Scientist: The target is a bacterial protein containing the N-terminal domain of a PadR transcription regulator. Its sequence is: MKGYLGEFEELVLLTVAGLGEEAYGASIKELIENRTNRNISIGALHSTITRLEEKGLLKSWLGEPTQERGGRRKRFFEVTHQGKISLHEVKSLRDDLWKLSKSTLSLSR

The starting binder is an antibody Fv: VH: QVQLQESGPGLVKPSETLSLTCTVSGFPVSKHAWHWVRQAPGKGLEWLGVIFVGGFTTYNTPFTSRLTISVDTSKNQFSLKLSSVTAADTAVYYCARSSRTAIKHWGQGTLVTVSS VL: EIVLTQSPDFQSVTPKEKVTITCRASQSVENNLHWYQQKPDQSPKLLIKHASTLQSGIPSRFSGSGSGTDFTLTINSLEAEDAATYYCQQSFGLPRTFGQGTKLEIK

The two are predicted to dock like this:
């Protein structure tokens, strides 16, 4: 895998995948904040989305056109095939390391 | 083409769990966001919660401890469980689908009465 | 939580007149505001999505405008079949919220 998938980049990709056709800037921000208890600026999120699009891991499209001139179209996001591959590679590595570390990382004691 | 149909008991005793199922045709339940909305008699619409494609759920604040929304992909259904009900939970319950955040497709609604 | 306040709560209207219903959000929802019509014993019906996009099959006398915090639903020549309760709903934030509703009756 060329290039590094950062932790926040991974969270954004997973959140977009989990939102399906509901994935846009505000929904991504809200869901990440609710699930992780992080404060995320919309600017930091947009910067990360931009990097993910530049890497070809995320793509976007404009929402349905309005009937009247001047209506704002919402920009939606979807994980690309390459984005799915990157997510699976990171997950597979983590699963392998967890499997090797299972006894040491037990919370029973 | 899209049809949503609520089903479940019309009468539930106080302190028990209200359980409803929405049967979906026209769309795979695994590929969309699904909502529950209710309306007490003579009152306005109250949003209860949503389940997103990945199984993420978000519930309206008063319901976070009592509400569960889940999906059964094998039956193309999604469901609501609301625990510890009181008479205040008497309402018509609607299942619904959103598309790009706008709730567009609604079930017919089912009245659930909470009474001894 | 984003609170939506509709005005008026109730309005009795003469046919053929213009009706304006407002929805004010406690914080900006951008264009993520939708309008529903509900007739007695029926499910809500989506009229307008994203502030101004009229849905297929809805008469052109319905229109929506606004952005940010202030939104308006307009019925430009009221017909008898438009007697209903109207709700605004925001999809900018979680939880989703509805306005309290505006009931229109025909004089």
């Amino acid at each position: 895998m060329k290039g590094y998938l950062g932790e926040f980049e991974e969270l954004v990709l997973l959140t977009v995948a989990g939102l399906g056709e509901e994935a846009y800037g505000a929904s991504i921000k809200e869901l990440i904040e609710n699930r992780t208890n992080r404060n995320i600026s919309i600017g930091a999120l947009h910067s990360t989305i931009t990097r993910l699009e530049e890497k070809g891991l995320l793509k976007s499209w404009l929402g349905e056109p309005t009937q009247e001139r001047g209506g704002r179209r919402k920009r939606f996001f979807e994980v690309t095939h390459q984005g799915k591959i990157s997510l699976h590679e990171v997950k597979s590595l983590r699963d392998d390391l967890w499997k090797l570390s299972k006894s040491t990382l037990s919370l029973s004691r | 083409q899209v049809q949503l149909q609520e089903s479940g008991p019309g009468l539930v005793k106080p302190s028990e769990t209200l359980s409803l199922t929405c049967t979906v045709s026209g769309f795979p339940v695994s590929k969309h966001a699904w909502h529950w909305v209710r309306q007490a008699p003579g009152k306005g619409l109250e949003w209860l919660g949503v389940i997103f494609v990945g199984g993420f759920t978000t519930y309206n604040t008063p319901f976070t401890s009592r509400l569960t929304i889940s999906v059964d992909t094998s039956k193309n259904q999604f469901s609501l469980k609301l625990s510890s009900v009181t008479a205040a939970d008497t309402a018509v319950y609607y299942c619904a689908r959103s598309s790009r955040t706008a709730i567009k497709h609604w079930g017919q609604g089912t009245l659930v009465t909470v009474s001894s | 939580e984003i609170v939506l306040t509709q005005s008026p709560d109730f309005q009795s209207v003469t046919p053929k007149e213009k009706v304006t219903i407002t929805c004010r959000a406690s914080q900006s929802v951008e264009n993520n505001l939708h309008w529903y019509q509900q007739k007695p014993d029926q499910s809500p019906k989506l009229l307008i999505k994203h502030a101004s996009t009229l849905q297929s099959g809805i008469p052109s006398r319905f229109s929506g405008s606004g952005s940010g915090t202030d939104f308006t639903l307009t019925i430009n020549s009221l017909e008898a079949e438009d007697a209903a309760t109207y709700y605004c709903q925001q999809s900018f934030g979680l939880p989703r919220t509805f306005g309290q509703g505006t009931k229109l009756e025909i004089k």

Where do they meet?

Colleague: The site spans target helices around G18 and from A26 to R35, the loop between them bearing E21, E22 and Y24, and a patch including W61, E64, K74 and F76. Unprefixed residues are the target's, while H: and L: mark the binder's heavy and light chains, each numbered sequentially. All structures and binding changes here are computed, with no measurement to confirm them.

Scientist: Each mutant is built on the best design so far, the parent sequence, and compared with it. What is the expected effect of H:A33→S with L:R96→S?

Colleague: Essentially none on predicted binding, so the parent sequence stays. Serine at H:33 rests against E22 as alanine does, and H:T101 gains contact there. L:R96 only grazes E22 and Y24, so little contact is lost.

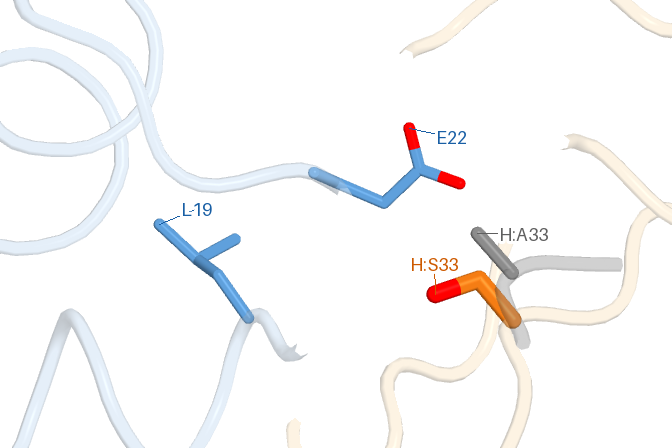
H:A33→S near L19 and E22, with the old side chain gray, the new one orange and target residues blue. In every panel, a dashed line is a polar contact in that particular model; some don't hold up in repeat predictions, and the text doesn't count them.

Scientist: Is H:V53→A with L:T53→V a gain, a loss or neutral?

Colleague: Neutral by prediction, and neither is kept. Alanine gives up valine's backbone hydrogen bond to G18 and its fit against L19 and G20. New contacts of H:F56 with T15 and H:T101 with E22 may compensate. L:53 just brushes P65 either way.

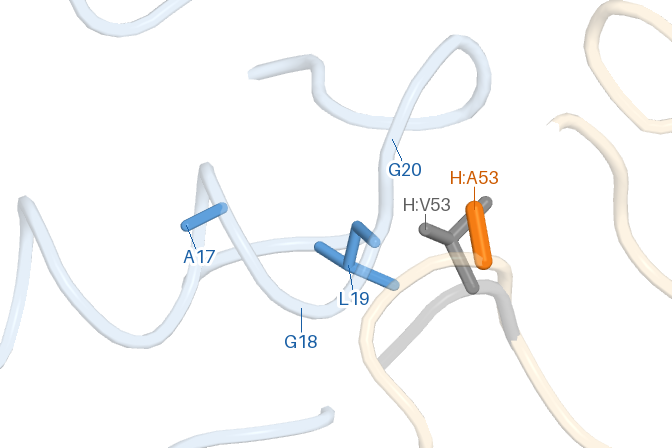
H:V53→A beside A17, G18, L19 and G20.

Scientist: After H:R97→E, L:L54→F, L:S91→V and L:L94→K, does the binder attach more or less firmly?

Colleague: Less firmly, it is predicted, and the mutant cannot be placed reliably. In the parent sequence, H:R97 forms a salt bridge with E21, the L:S91 backbone bonds to Y24 and L:L94 leans on E30, while L:L54 has no lasting contact. Glutamate facing E21 could be repelled, though no replacement is isolated.

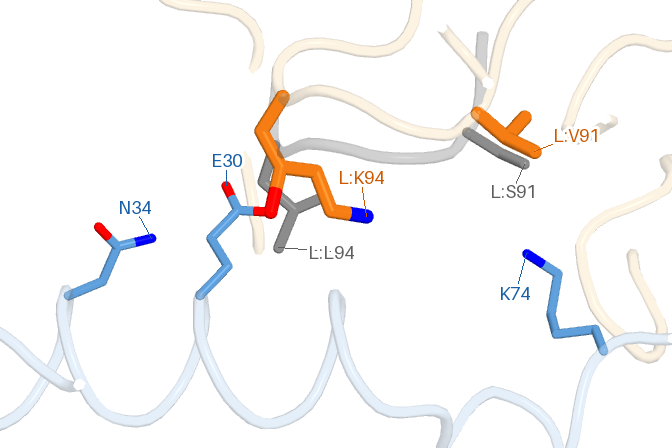
L:L94→K and L:S91→V with E30, N34 and K74.

Scientist: What do H:G54→A, H:T58→A, H:S98→G and H:S99→A do to affinity?

Colleague: They lower predicted affinity and leave the new contacts uncertain. H:G54 ordinarily bonds backbone to backbone with G18, where a side chain may fit poorly, and glycine at H:98 lacks the hydroxyl that bonds to E22. H:T58 and H:S99 have little or no contact to lose.

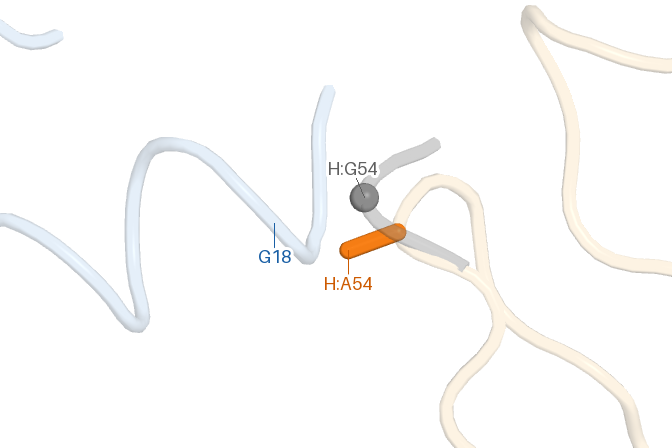
H:G54→A next to G18.

Scientist: What should I expect from H:T58→M, H:R97→E, L:K49→A and L:L94→D?

Colleague: Greatly diminished predicted binding, with no dependable structure. Although H:T58 is not steadily engaged, the salt bridges from H:R97 to E21 and L:K49 to E64 lose their positive partners, and aspartate replaces the leucine against E30. That much negative shift probably suits this acidic surface badly.

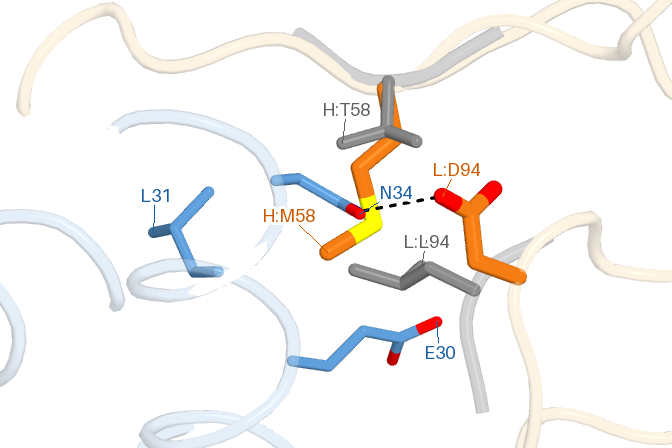
L:L94→D and H:T58→M with E30, L31 and N34.

Scientist: How would you label H:R100→W with L:N32→D?

Colleague: Neutral in the modelling. Tryptophan keeps arginine's contacts with W61 and F76 and adds E21 and E64, while aspartate turns a hydrogen bond with K74 into a salt bridge. L:K49 stops resting on E64, which may offset this. The starting design remains the parent sequence.

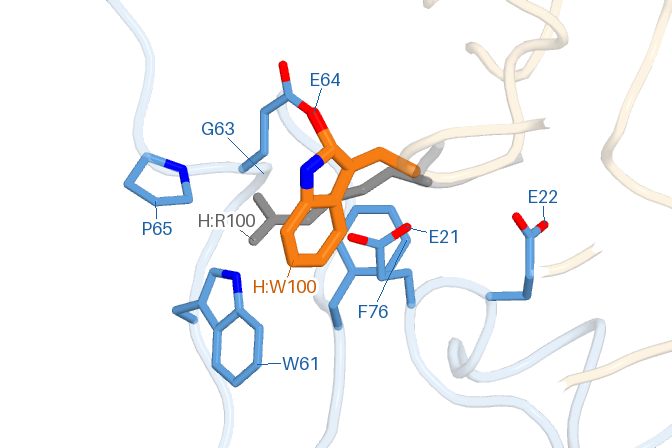
H:R100→W among E21, W61, E64 and F76.

Scientist: How well does the binder attach after H:F56→T, H:T57→Y, L:S52→N and L:S91→T?

Colleague: Less well, by prediction, and its position is unclear. H:F56 normally lies against G18, L31 and R35, a surface threonine is probably too small to cover. The others may contribute: L:S91 bonds to Y24 through its backbone, H:T57 skims R35, and L:S52 skims T66 and Q67.

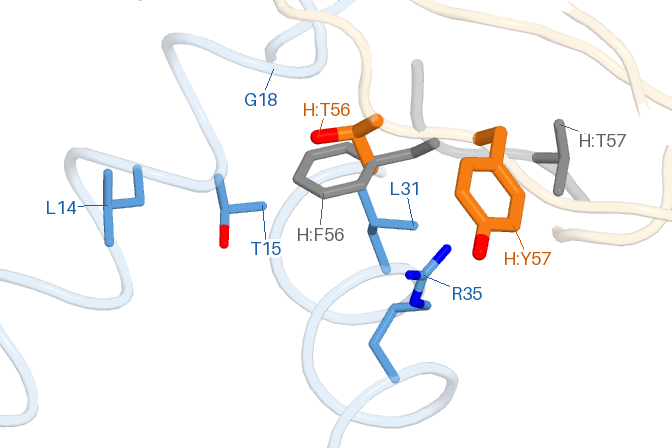
H:F56→T and H:T57→Y near G18, L31 and R35.

Scientist: What happens to affinity with L:N31→D and L:S91→G?

Colleague: Predicted affinity rises greatly, and this becomes the parent sequence. Both positions actually lose contacts: L:31 lets go of R72, and L:91 loses its backbone bond to Y24. Their neighbours rearrange, with L:E30 hydrogen bonding to Y24, L:N32 leaving K74 to lie against Y24, and L:F92 trading its backbone bond to Y24 for packing. Glycine may give the loops room to settle around that tyrosine, but neither replacement can be credited alone.

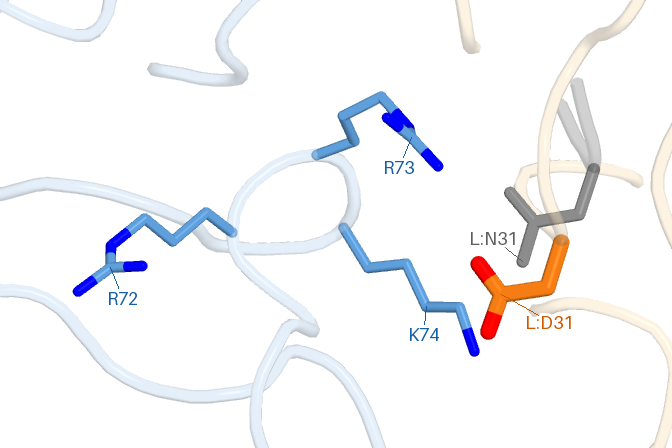
L:N31→D near R72, R73 and K74.

Scientist: What effect is expected from H:R100→Y, H:T101→P, L:S52→D and L:R96→I?

Colleague: Binding is expected to diminish sharply, and no trustworthy arrangement emerges. In the new parent sequence, H:R100 and H:T101 touch F76 and bond to E22 through their backbones, L:R96 forms a salt bridge with E22, and L:S52 has no steady partner. Proline lacks a backbone NH and isoleucine lacks charge, so the hold on E22 plausibly fails.

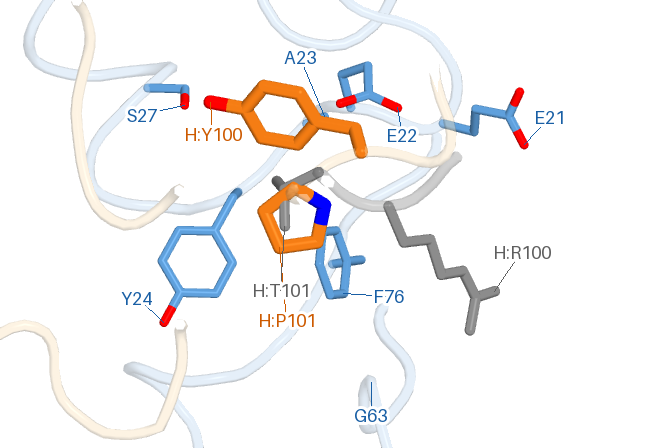
H:R100→Y and H:T101→P laid onto the parent sequence's pose, near E22, Y24 and F76.

Scientist: Gain, loss or neutral for H:V53→I, H:G54→D, H:R100→Y and L:G91→E?

Colleague: A large predicted loss. Aspartate gains a salt bridge with R35, but H:53 and H:54 lose their backbone bonds to G18. Tyrosine keeps F76 while trading E22 and W61 for E21 and E64, and the glutamate hardly reaches Y24. The binder shifts and H:R97 parts from E21, so the losses seem to outweigh the new charge pair.

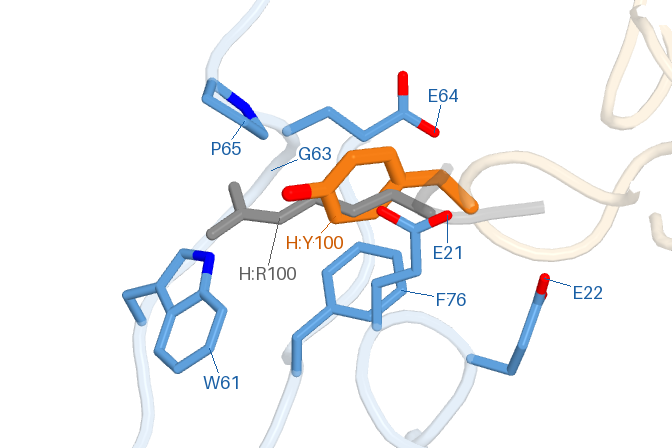
H:R100→Y among E21, E22, W61, E64 and F76.

Scientist: Does the binder attach any differently after H:K31→Y and H:F52→Y?

Colleague: It is predicted to attach far less well. H:31 goes from no steady contact to grazing E21, and H:52 still lies against L19 and E22. Around Y24, backbone bonds from L:G91 and L:F92 replace the light chain's recently gained contacts. The added hydroxyl at H:52 may fit poorly, but the contacts do not explain so large a drop.

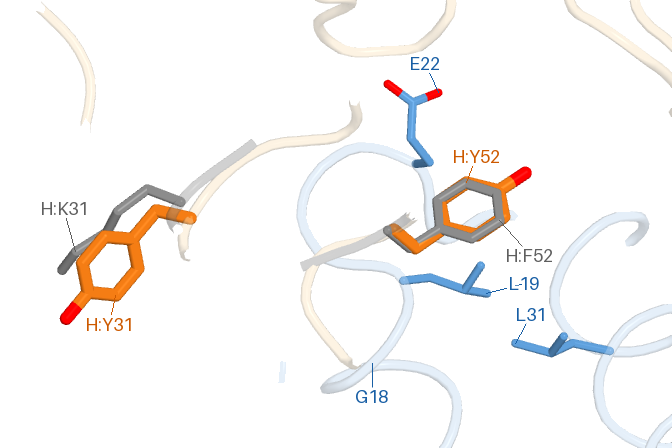
H:F52→Y and H:K31→Y with G18, L19, E22 and L31.

Scientist: What do H:H32→Y, H:R100→K, L:N32→M and L:P95→K do to affinity?

Colleague: They raise computed affinity, and all four enter the parent sequence. Methionine reaches Y24, K74 and F76, where asparagine meets only Y24, and the backbones of L:G91 and L:G93 now bond to Y24 as L:E30 and L:F92 leave it. H:Y32 presses against E21 instead of hydrogen bonding, H:K100 keeps F76 but drops W61 and E22, and L:95 loses a faint touch on E30. A flexible nonpolar side chain spanning the aromatic rings is a plausible benefit, though it is not isolated.

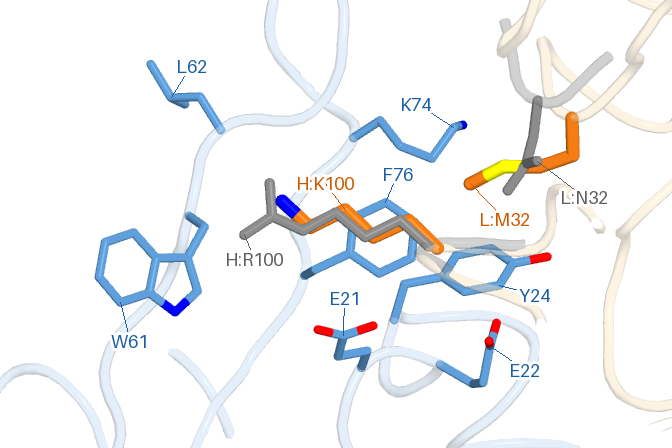
H:R100→K and L:N32→M with E22, Y24, W61, K74 and F76.

Scientist: What is the expected effect of H:V53→H with L:T53→R?

Colleague: It is expected to diminish binding. Histidine preserves valine's contacts with G18 and G20, and arginine exchanges threonine's hydrogen bond to E64 for a salt bridge. These contacts leave the decline unexplained.

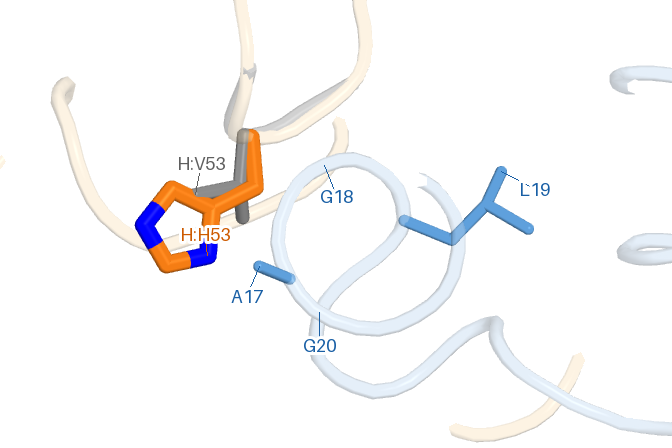
H:V53→H beside A17, G18, L19 and G20.

Scientist: Which label fits H:A33→S with H:S99→N?

Colleague: Neutral, as modelled, so the parent sequence stands. Asparagine hydrogen bonds to E21 just as serine does, suggesting that either small polar residue serves. H:33 loosens against E22 and L:T53 loses its bond to E64, at no evident net cost.

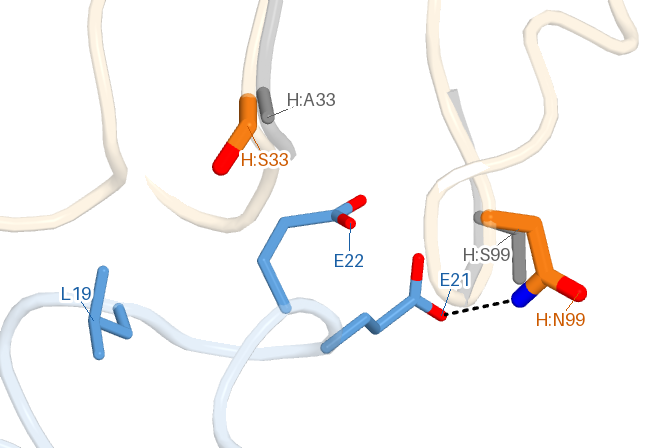
H:S99→N and H:A33→S near L19, E21 and E22.

Scientist: After H:S98→K, H:K100→L, L:S52→G and L:F92→Y, does it attach more or less firmly?

Colleague: Far less firmly in the prediction, with no reliable placement. In the parent sequence, H:S98 bonds to E22, H:K100 meets F76, L:F92 meets A26, and L:S52 skims P65 and Q67. Lysine may be too long for serine's place despite its complementary charge, but the cause is uncertain.

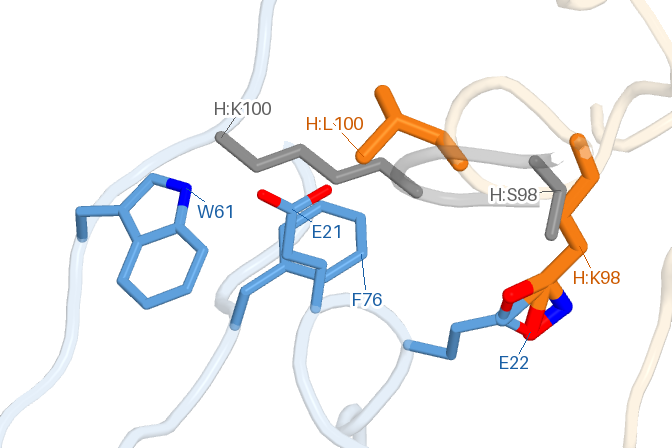
H:K100→L and H:S98→K with E21, E22, W61 and F76.

Scientist: How does affinity respond to H:F52→R with H:V53→I?

Colleague: Predicted affinity falls steeply. Arginine keeps phenylalanine's contacts with L19 and E22 and adds a salt bridge to E22. However, H:53 and H:G54 lose their backbone bonds to G18, H:S98 loses its bond to E22 and H:Y32 comes off E21. The altered side chains probably disturb a close fit.

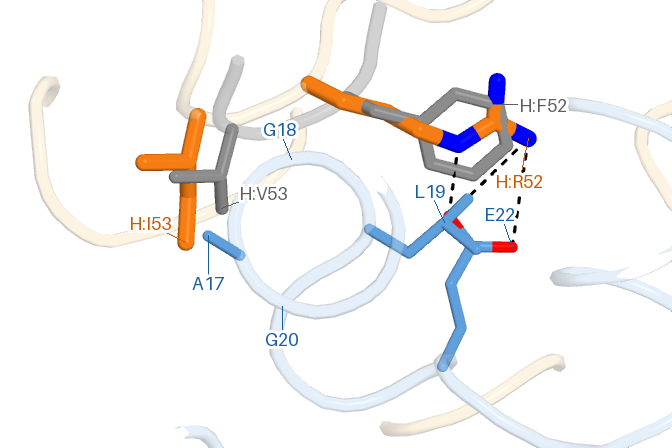
H:F52→R and H:V53→I with G18, L19, G20 and E22.

Scientist: What should I expect from H:F56→P, L:T53→L, L:F92→Y and L:G93→R?

Colleague: Much weaker predicted binding. Proline scarcely reaches L31 and R35, which phenylalanine covers, and nearby H:G54 loses its bond to G18. Leucine still touches E64 but cannot supply threonine's hydrogen bond. The backbone bond to Y24 passes from L:93 to L:Y92, which stays against A26. Losing the H:56 ring is one likely contributor.

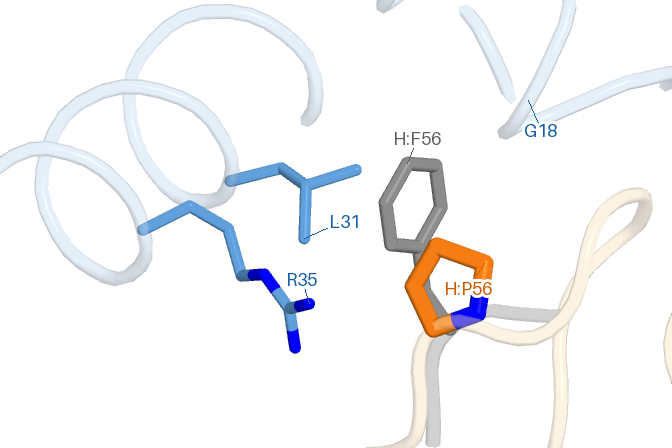
H:F56→P near G18, L31 and R35.

Scientist: Which design comes out best overall?

Colleague: The one carrying H:H32→Y, H:R100→K, L:N31→D, L:N32→M, L:S91→G and L:P95→K. It is predicted to bind far better than the start, through a confidently modelled interface: VH: QVQLQESGPGLVKPSETLSLTCTVSGFPVSKYAWHWVRQAPGKGLEWLGVIFVGGFTTYNTPFTSRLTISVDTSKNQFSLKLSSVTAADTAVYYCARSSKTAIKHWGQGTLVTVSS VL: EIVLTQSPDFQSVTPKEKVTITCRASQSVEDMLHWYQQKPDQSPKLLIKHASTLQSGIPSRFSGSGSGTDFTLTINSLEAEDAATYYCQQGFGLKRTFGQGTKLEIK

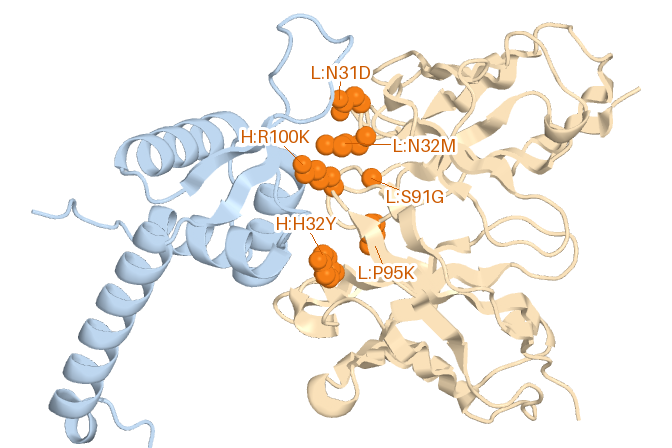
The final complex, with the target pale blue, the binder pale orange and side chains that differ from the start as orange spheres.

Scientist: So what does this target want from a binder?

Colleague: The predictions favor a close fit around G18 and L19, with phenylalanines at H:52 and H:56, glycine at H:54 and a compact nonpolar residue at H:53. The target's glutamates take polar or positive partners: H:S99 for E21; H:S98, L:R96 and the H:T101 backbone for E22; L:K49 and L:T53 for E64. Around Y24, the favored design has glycines at L:91 and L:93 bonding through their backbones, L:M32 reaching across to F76, and L:D31, which in this design forms a salt bridge with K74. L:L94 lies along the helix at E30.

Because replacements come in groups, lessons about single positions are inferences. Still, the predictions disfavor mutants with glutamate at H:97, a charge at L:94, proline at H:56 or H:101, anything larger than serine at L:91, or a replacement of either heavy-chain phenylalanine. They favor preserving the backbone bonds to G18 over adding a salt bridge at their expense.